# Mutating a nanobody against ribosome-binding factor A

The target is ribosome-binding factor A from Pseudomonadota.

Target sequence: MSHPRDFKIAKQLKNCISEFFLIHADAPSVVIDEVIMTDRKNAQILYRLSHDMVETESSISDTHHKIEGSLAQARKFIAQELNLKAIPRLNFSILIDNDQ

Starting nanobody, numbered sequentially along the chain: DVQLQESGGGSVQAGGSLTLSCTASGLVSRIQLMGWYRQAPGKERELIATIAIRDRTGYKDSVQGRFIITRDNTGDNTKSTVTLQMNRLKPEDTAVYYCNTELIGEFGPTWGQGTRVTVSS

Folding the sequences together gives this model.
Amino acid sequence: MSHPRDFKIAKQLKNCISEFFLIHADAPSVVIDEVIMTDRKNAQILYRLSHDMVETESSISDTHHKIEGSLAQARKFIAQELNLKAIPRLNFSILIDNDQ
Amino acid sequence: DVQLQESGGGSVQAGGSLTLSCTASGLVSRIQLMGWYRQAPGKERELIATIAIRDRTGYKDSVQGRFIITRDNTGDNTKSTVTLQMNRLKPEDTAVYYCNTELIGEFGPTWGQGTRVTVSS
């Protein structure tokens, strides 16, 4: 991400996706940490589990299923909020809380 | 359509060190995060270390300061390799270690054979 437009879009997506999971999603365990535009058609969404969850295979799998079940609503919400013609593919990846 | 190969496991005395390696091959241009899980006997697999784009790392508290995850993408676009340097090993680190990529929409959890680490007191 080296273009100012990519940074602006990533920030807009982060704010929008964070609002979606905070307010509208059935996946309250999802905390958006960072959004990175990897190219014009793809965004990487780094998320962590809420502080009260342990990152086990089952908790991660449950959260992934909830995110996948919410994707259509999330894309609709993003399209409405950001007035975008095309929404990039959202690739969610879990990140461990880096409290080092 | 990614295949993962872990290596570097073995037996070591408490206080010792081991280096694990994981090579991802196949459709690796879509891999943007790799992580290490471990499964201790009688326990569920847990995520212990991640490395994301721009080599951003994160560690579970129980391994922070002892384990180091690094990425090596030296010129081969068909492969992505990460290592896990494990220092000051404890008997509690005894587990089968697995690497994985975390992309939603690409796969359900696919686990290979893993690599066994045994730490004796």

All structures and outcomes described here are computed predictions, not measurements.

## L to G at position 33, Y to N at position 59

In the variant with both mutations, the binder's predicted hold on the target was far weaker. In the starting design, L33 in CDR1 had rested against target S93, while Y59 in CDR2 had grazed target I96 and N98. The variant could not be placed reliably, and neither mutation could be singled out. The starting design remained the parent.

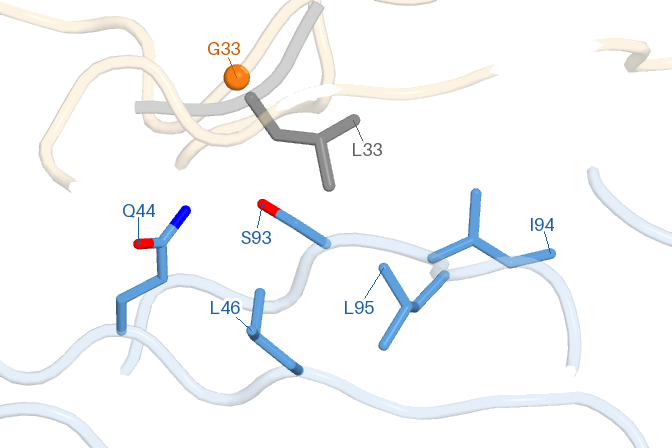
L to G at position 33, overlaid on the parent's pose near target S93 and I94, with the old side chain gray, the new one orange and target residues blue. In every panel, a dashed line is a polar contact in that particular model; the discussion ignores those that don't recur across predictions.

## Q to N at position 32, G to E at position 108

The modelled grip of this variant tightened, and it became the parent. In CDR1, Q32 had only brushed target Q44, whereas the shorter N32 hydrogen-bonded to target Q44 and S93. Position 108 in CDR3 made no lasting contact before or after, and binder E46 gained packing against target T56. A better-placed amide is a plausible explanation, although neither mutation was tested alone.

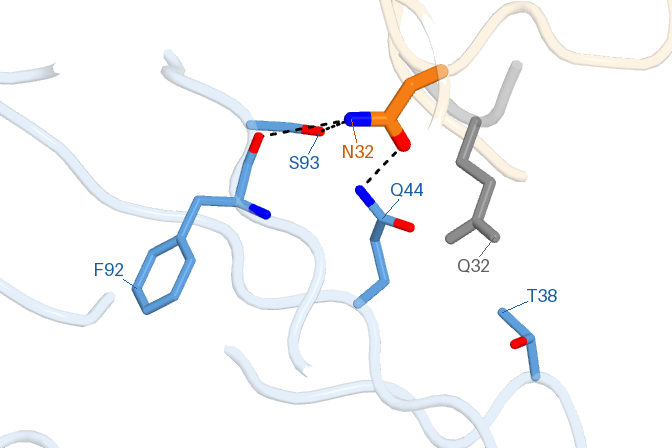
Q to N at position 32, with target Q44, F92 and S93.

## T to E at position 50, E to D at position 102

Owing to these mutations, the predicted complex weakened greatly, and the parent was kept. T50 in CDR2 had packed against target I96, and E102 in CDR3 had lightly touched target H64 and F92. No dependable pose emerged. A carboxylate beside isoleucine may have been costly, but the shortening at 102 could also have mattered.

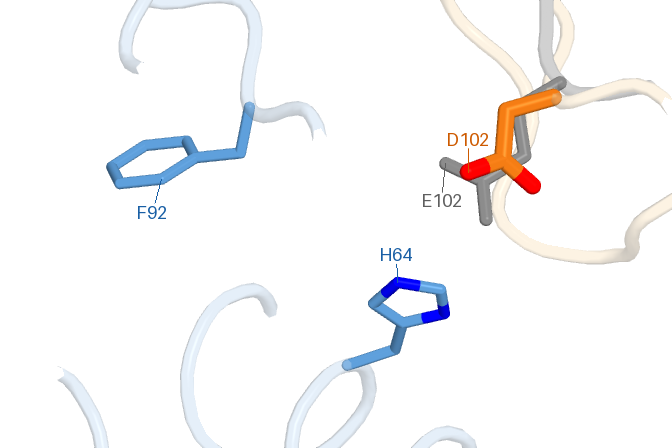
E to D at position 102, overlaid on the parent's pose near target H64 and F92.

## L to D at position 33, R to G at position 54, G to L at position 58

In this variant, the computed hold was far weaker, so the parent stayed. Binder L33 had lain against target S93 and I94. In CDR2, R54 had skimmed target M1, I36 and M37, and G58 had skimmed target I96 and N98. Without a trustworthy pose, the effects of new charge at 33, a lost side chain at 54 and added bulk at 58 could not be separated.

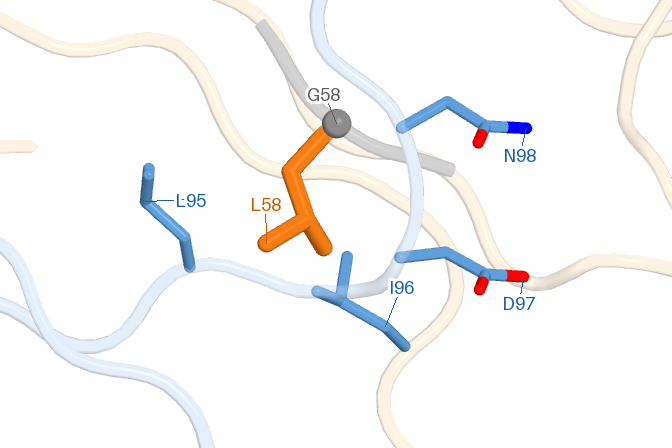
G to L at position 58, overlaid on the parent's pose near target L95, I96 and N98.

## E to Q at position 102

The predicted grip of the E to Q variant tightened, making it the new parent. Binder E102 had scarcely reached target H64 and F92, but Q102 hydrogen-bonded to target S93 and the backbone of target F92. Glutamine keeps glutamate's length while dropping the charge and adding a hydrogen-bond donor, which probably suited this strand. Binder D61 also gained contact with target N98, while binder E46 lost its packing on target T56.

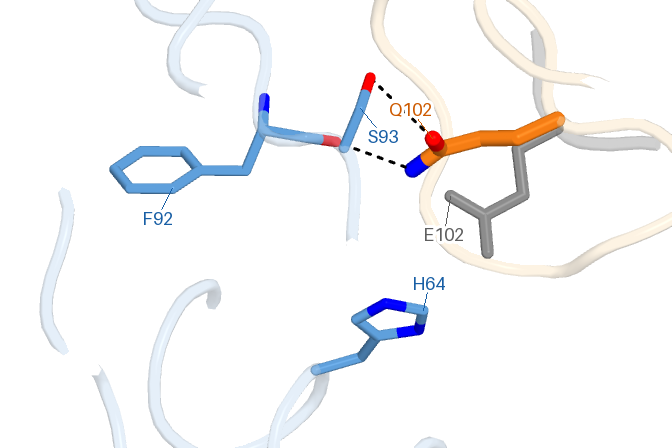
E to Q at position 102, with target H64, F92 and S93.

## N to S at position 32, Y to D at position 59

With these mutations, the modelled complex weakened sharply, and neither was kept. Binder N32 had hydrogen-bonded to target Q44 and S93, and binder Y59 had paired backbone to backbone with target I96. The variant had no reliable pose. Serine may have been too short to replace the amide, or losing the aromatic ring may have unsettled CDR2.

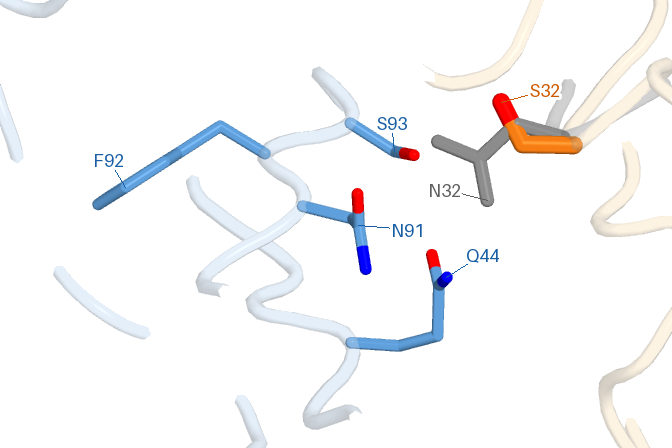
N to S at position 32, overlaid on the parent's pose near target Q44 and S93.

## G to S at position 58

In the G to S variant, the binder's predicted hold was stronger, and it became the parent. Binder G58 had only grazed target I96. The serine packed against target L95 and I96 and hydrogen-bonded to the I96 backbone, suggesting that a small polar side chain fitted this loop well. Nearby, the backbone bond from binder Y59 moved from target I96 to N98, while binder K60 lost its packing on target I96 and binder D61 its hydrogen bond to target N98.

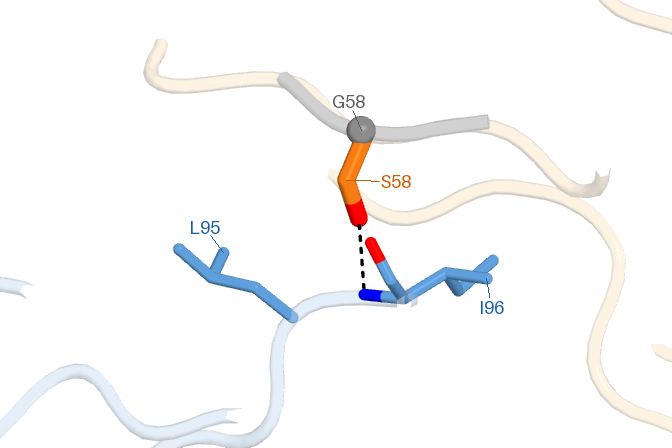
G to S at position 58, with target L95 and I96.

## Y to K at position 59, G to L at position 105, F to N at position 107

The computed grip of this variant loosened greatly, leaving the parent in place. The backbones of binder Y59 and G105 had hydrogen-bonded to target N98 and N91, respectively. F107 in CDR3 had nestled against target F92 and the helix residues H64, I67 and E68. No credible pose remained. A small amide would be a poor substitute for that ring, though the other mutations may have contributed.

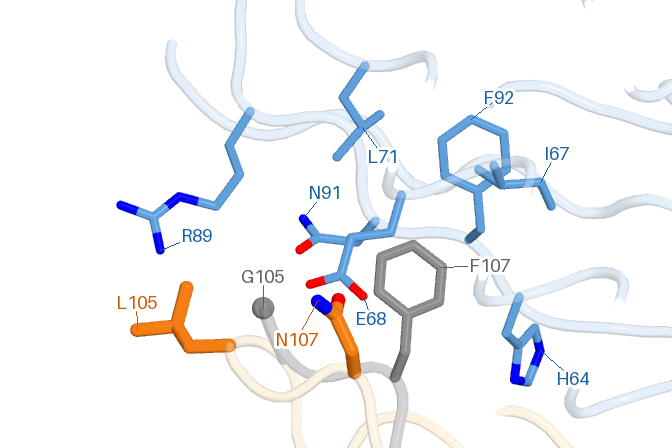
F to N at position 107 and G to L at position 105, overlaid on the parent's pose near target H64, I67, N91 and F92.

## N to R at position 32, T to M at position 50, G to Y at position 105

Owing to these mutations, the predicted complex weakened severely, and the parent was retained. Binder N32 had bonded to target Q44 and S93, binder T50 had packed on target I96, and the binder's G105 backbone had bonded to target N91. Each replacement was larger, so crowding is plausible, but the pose was too uncertain to locate it.

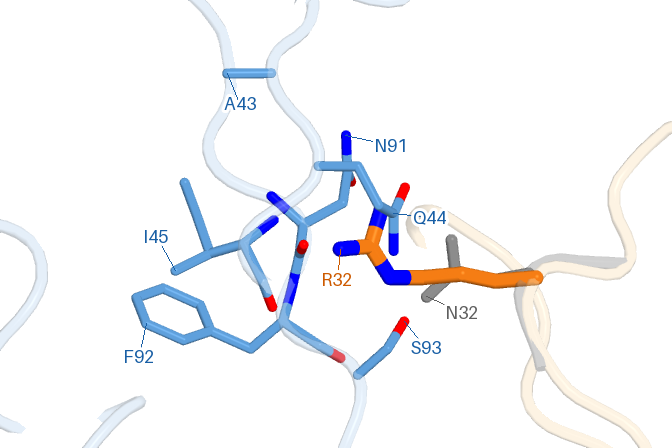
N to R at position 32, overlaid on the parent's pose near target Q44, F92 and S93.

## I to L at position 104

In the I to L variant, the modelled hold was essentially unchanged, and the parent stayed. I104 in CDR3 had made glancing contact with target N91. Leucine packed against it more fully, and binder N32 gained a hydrogen bond to the backbone of target F92. These extra contacts brought no clear benefit.

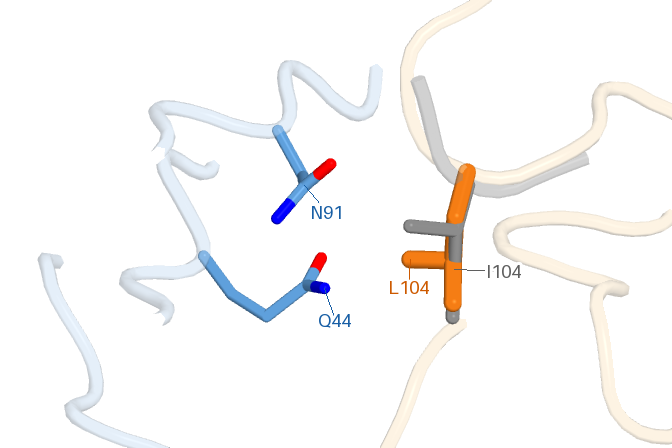
I to L at position 104, with target Q44 and N91.

## R to T at position 54

The predicted grip of the R to T variant neither tightened nor loosened appreciably, so it was not adopted. Binder R54 had hydrogen-bonded to target S2 and packed on target I36. Threonine kept the packing and bonded to target Q44 instead. Binder I104 gained contact with target R89, while binder I53 lost target I36 and Q44. Arginine's charge therefore seemed dispensable here.

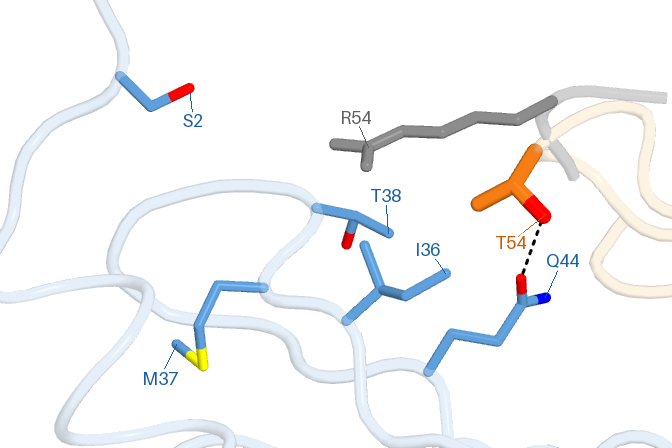
R to T at position 54, with target S2, I36 and Q44.

## G to L at position 105

Owing to G to L at position 105 alone, the computed complex weakened, and the parent was kept. The glycine's backbone bond to target N91 gave way to leucine packing against target H64, I67 and F92. Binder F107 lost contact with target H64, suggesting that leucine intruded on the ring's site. Farther away, binder R45 and S58 lost packing on target E57 and L95, respectively, although binder W111 gained a hydrogen bond to target E57.

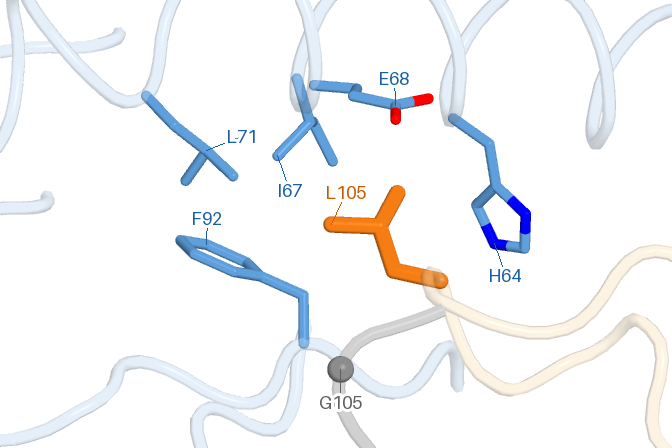
G to L at position 105, with the parent overlaid on the variant's pose near target H64, I67 and F92.

## L to W at position 33, T to V at position 50, F to T at position 107

In this variant, the predicted hold was far weaker, and the parent stood. Binder L33 had packed on target S93, binder T50 on target I96, and binder F107 across the target's helix and F92. No convincing pose was found. Removing the ring at 107 again accompanied a large loss, but bulky tryptophan or the missing threonine hydroxyl could also have been responsible.

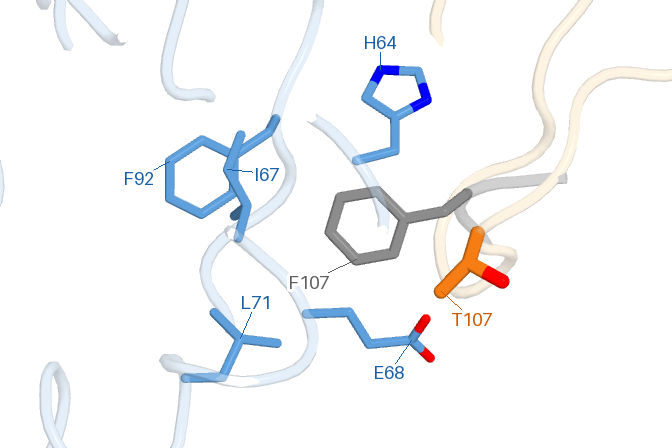
F to T at position 107, overlaid on the parent's pose near target H64, I67, E68 and F92.

## S to K at position 58

The modelled grip of the S to K variant loosened greatly, so serine was retained. Lysine still packed against target L95, but lost serine's packing and backbone hydrogen bond with target I96. Binder Q102 regained a bond to target S93, and binder R56 no longer sat near the like-charged target R48, yet neither compensated. A long, charged side chain apparently fitted this site poorly.

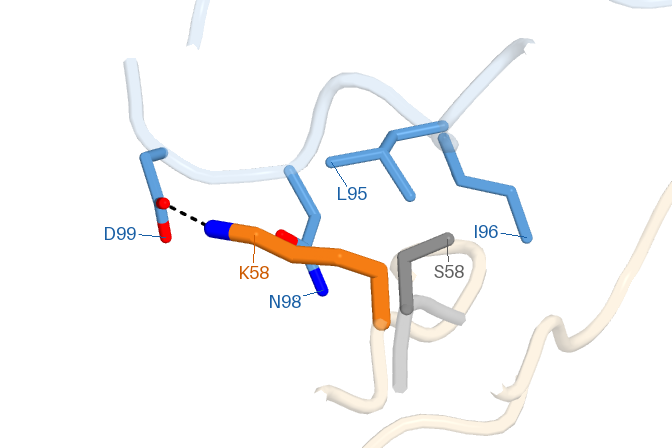
S to K at position 58, with target L95, I96 and N98.

## L to A at position 33

With L to A at position 33, the predicted complex stayed about as stable as before, and the parent was unchanged. Alanine only brushed target S93, where leucine had packed, and binder Y59 lost its backbone bond to target N98. Leucine's bulk thus appeared to contribute little, so its removal alone probably did not explain the earlier losses involving this position.

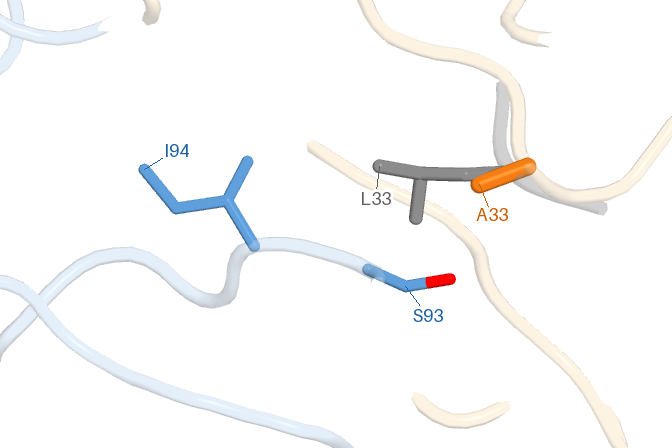
L to A at position 33, with target S93 and I94.

## S to R at position 58

In the S to R variant, the computed hold was far weaker, and the parent stayed. Arginine preserved serine's packing on target L95 and I96 and its bond to the I96 backbone, and added a salt bridge to target D33. Binder R56 lost its packing on target L95 and moved away from target R48. These contacts did not explain so large a loss. Together with lysine, the result suggested that length or positive charge was unwelcome here.

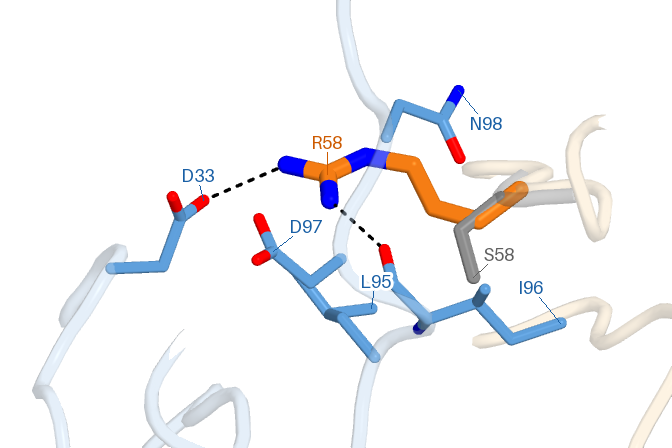
S to R at position 58, with target D33, L95 and I96.

## I to F at position 104

The predicted grip of the I to F variant was about the same, and it was not carried forward. Like leucine, phenylalanine turned a light touch on target N91 into packing, and binder N32 gained a bond to the backbone of target F92. The position seemed to tolerate different hydrophobic shapes without rewarding size.

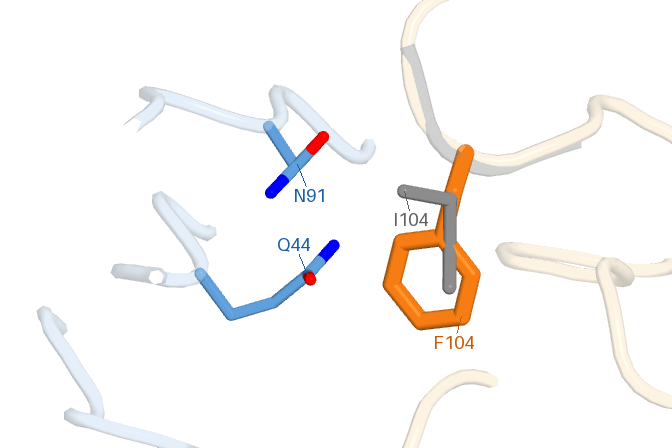
I to F at position 104, with target Q44 and N91.

## R to I at position 54

After R to I at position 54, the modelled complex held together much as before, and the parent was kept. Isoleucine maintained the packing on target I36 but gave up the hydrogen bond to target S2, while binder I53 lost contact with target I36 and Q44. Arginine, threonine and isoleucine all reached target I36, which may be why they performed alike.

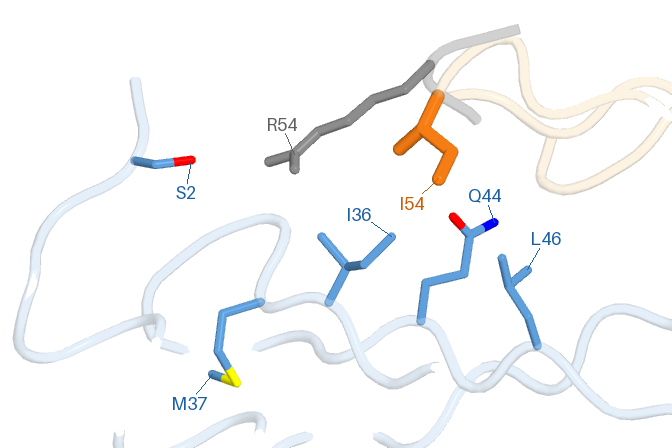
R to I at position 54, with target S2, I36 and Q44.

## N to T at position 32, I to L at position 104, P to F at position 109

In this variant, the binder's predicted hold was stronger, and all these mutations were kept. Binder T32 packed against target Q44, giving up asparagine's hydrogen bonds, and binder L104 packed against target N91. In CDR3, P109 had made no lasting contact, but F109 lay against I60 and H64 of the target's helix. Since leucine at 104 had been neutral alone, the new aromatic packing was an attractive explanation, although it was never separated from the other mutations.

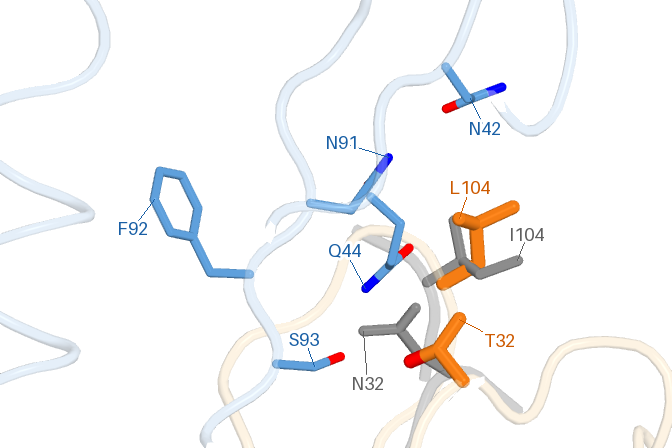
N to T at position 32 and I to L at position 104, with target Q44, N91 and S93.

## The final design

This last variant was the best overall and was predicted to bind far better than the start. It carried T32, S58, Q102, L104, E108 and F109.

Final sequence: DVQLQESGGGSVQAGGSLTLSCTASGLVSRITLMGWYRQAPGKERELIATIAIRDRTSYKDSVQGRFIITRDNTGDNTKSTVTLQMNRLKPEDTAVYYCNTQLLGEFEFTWGQGTRVTVSS

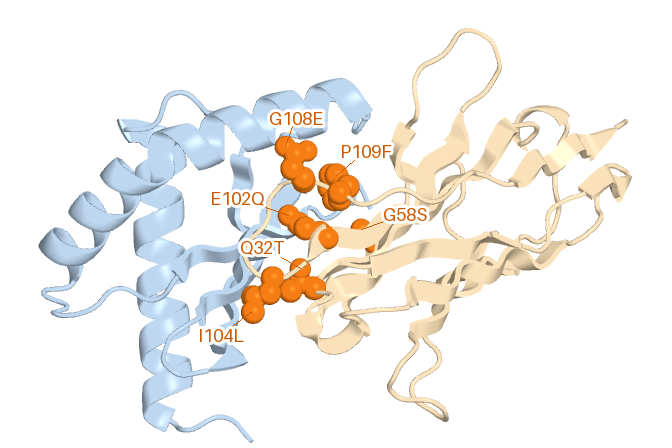
The final complex, with the target pale blue, the binder pale orange and side chains that differ from the start shown as orange spheres.

## What this target wants from a binder

The predictions favored aromatic packing along the target's helix. Binder F107 covered target H64, I67, E68, L71 and nearby F92, while binder F109 met target I60 and H64, though neither ring was tested alone. Along the target's N91 to S93 strand, they favored a neutral amide at binder position 102 and glycine at 105. At the target's L95 and I96, they favored a small serine at binder position 58.

Other contacts persisted without being tested. Binder R56 formed salt bridges with target D33 and E34. In the binder's framework, Y37, E44, R45, L47 and W111 engaged the target's E55 to I60 stretch through packing, hydrogen bonds and a salt bridge. Binder positions 33, 54 and 104 tolerated the single substitutions tried, and both asparagine and threonine at 32 appeared in improved variants.

The predictions argued against lysine or arginine at binder position 58 and leucine at 105, even when these made new contacts. Replacing binder T50, Y59 or F107 always accompanied a large predicted loss, but only in combination with other mutations, so keeping them is a precaution rather than a proven requirement.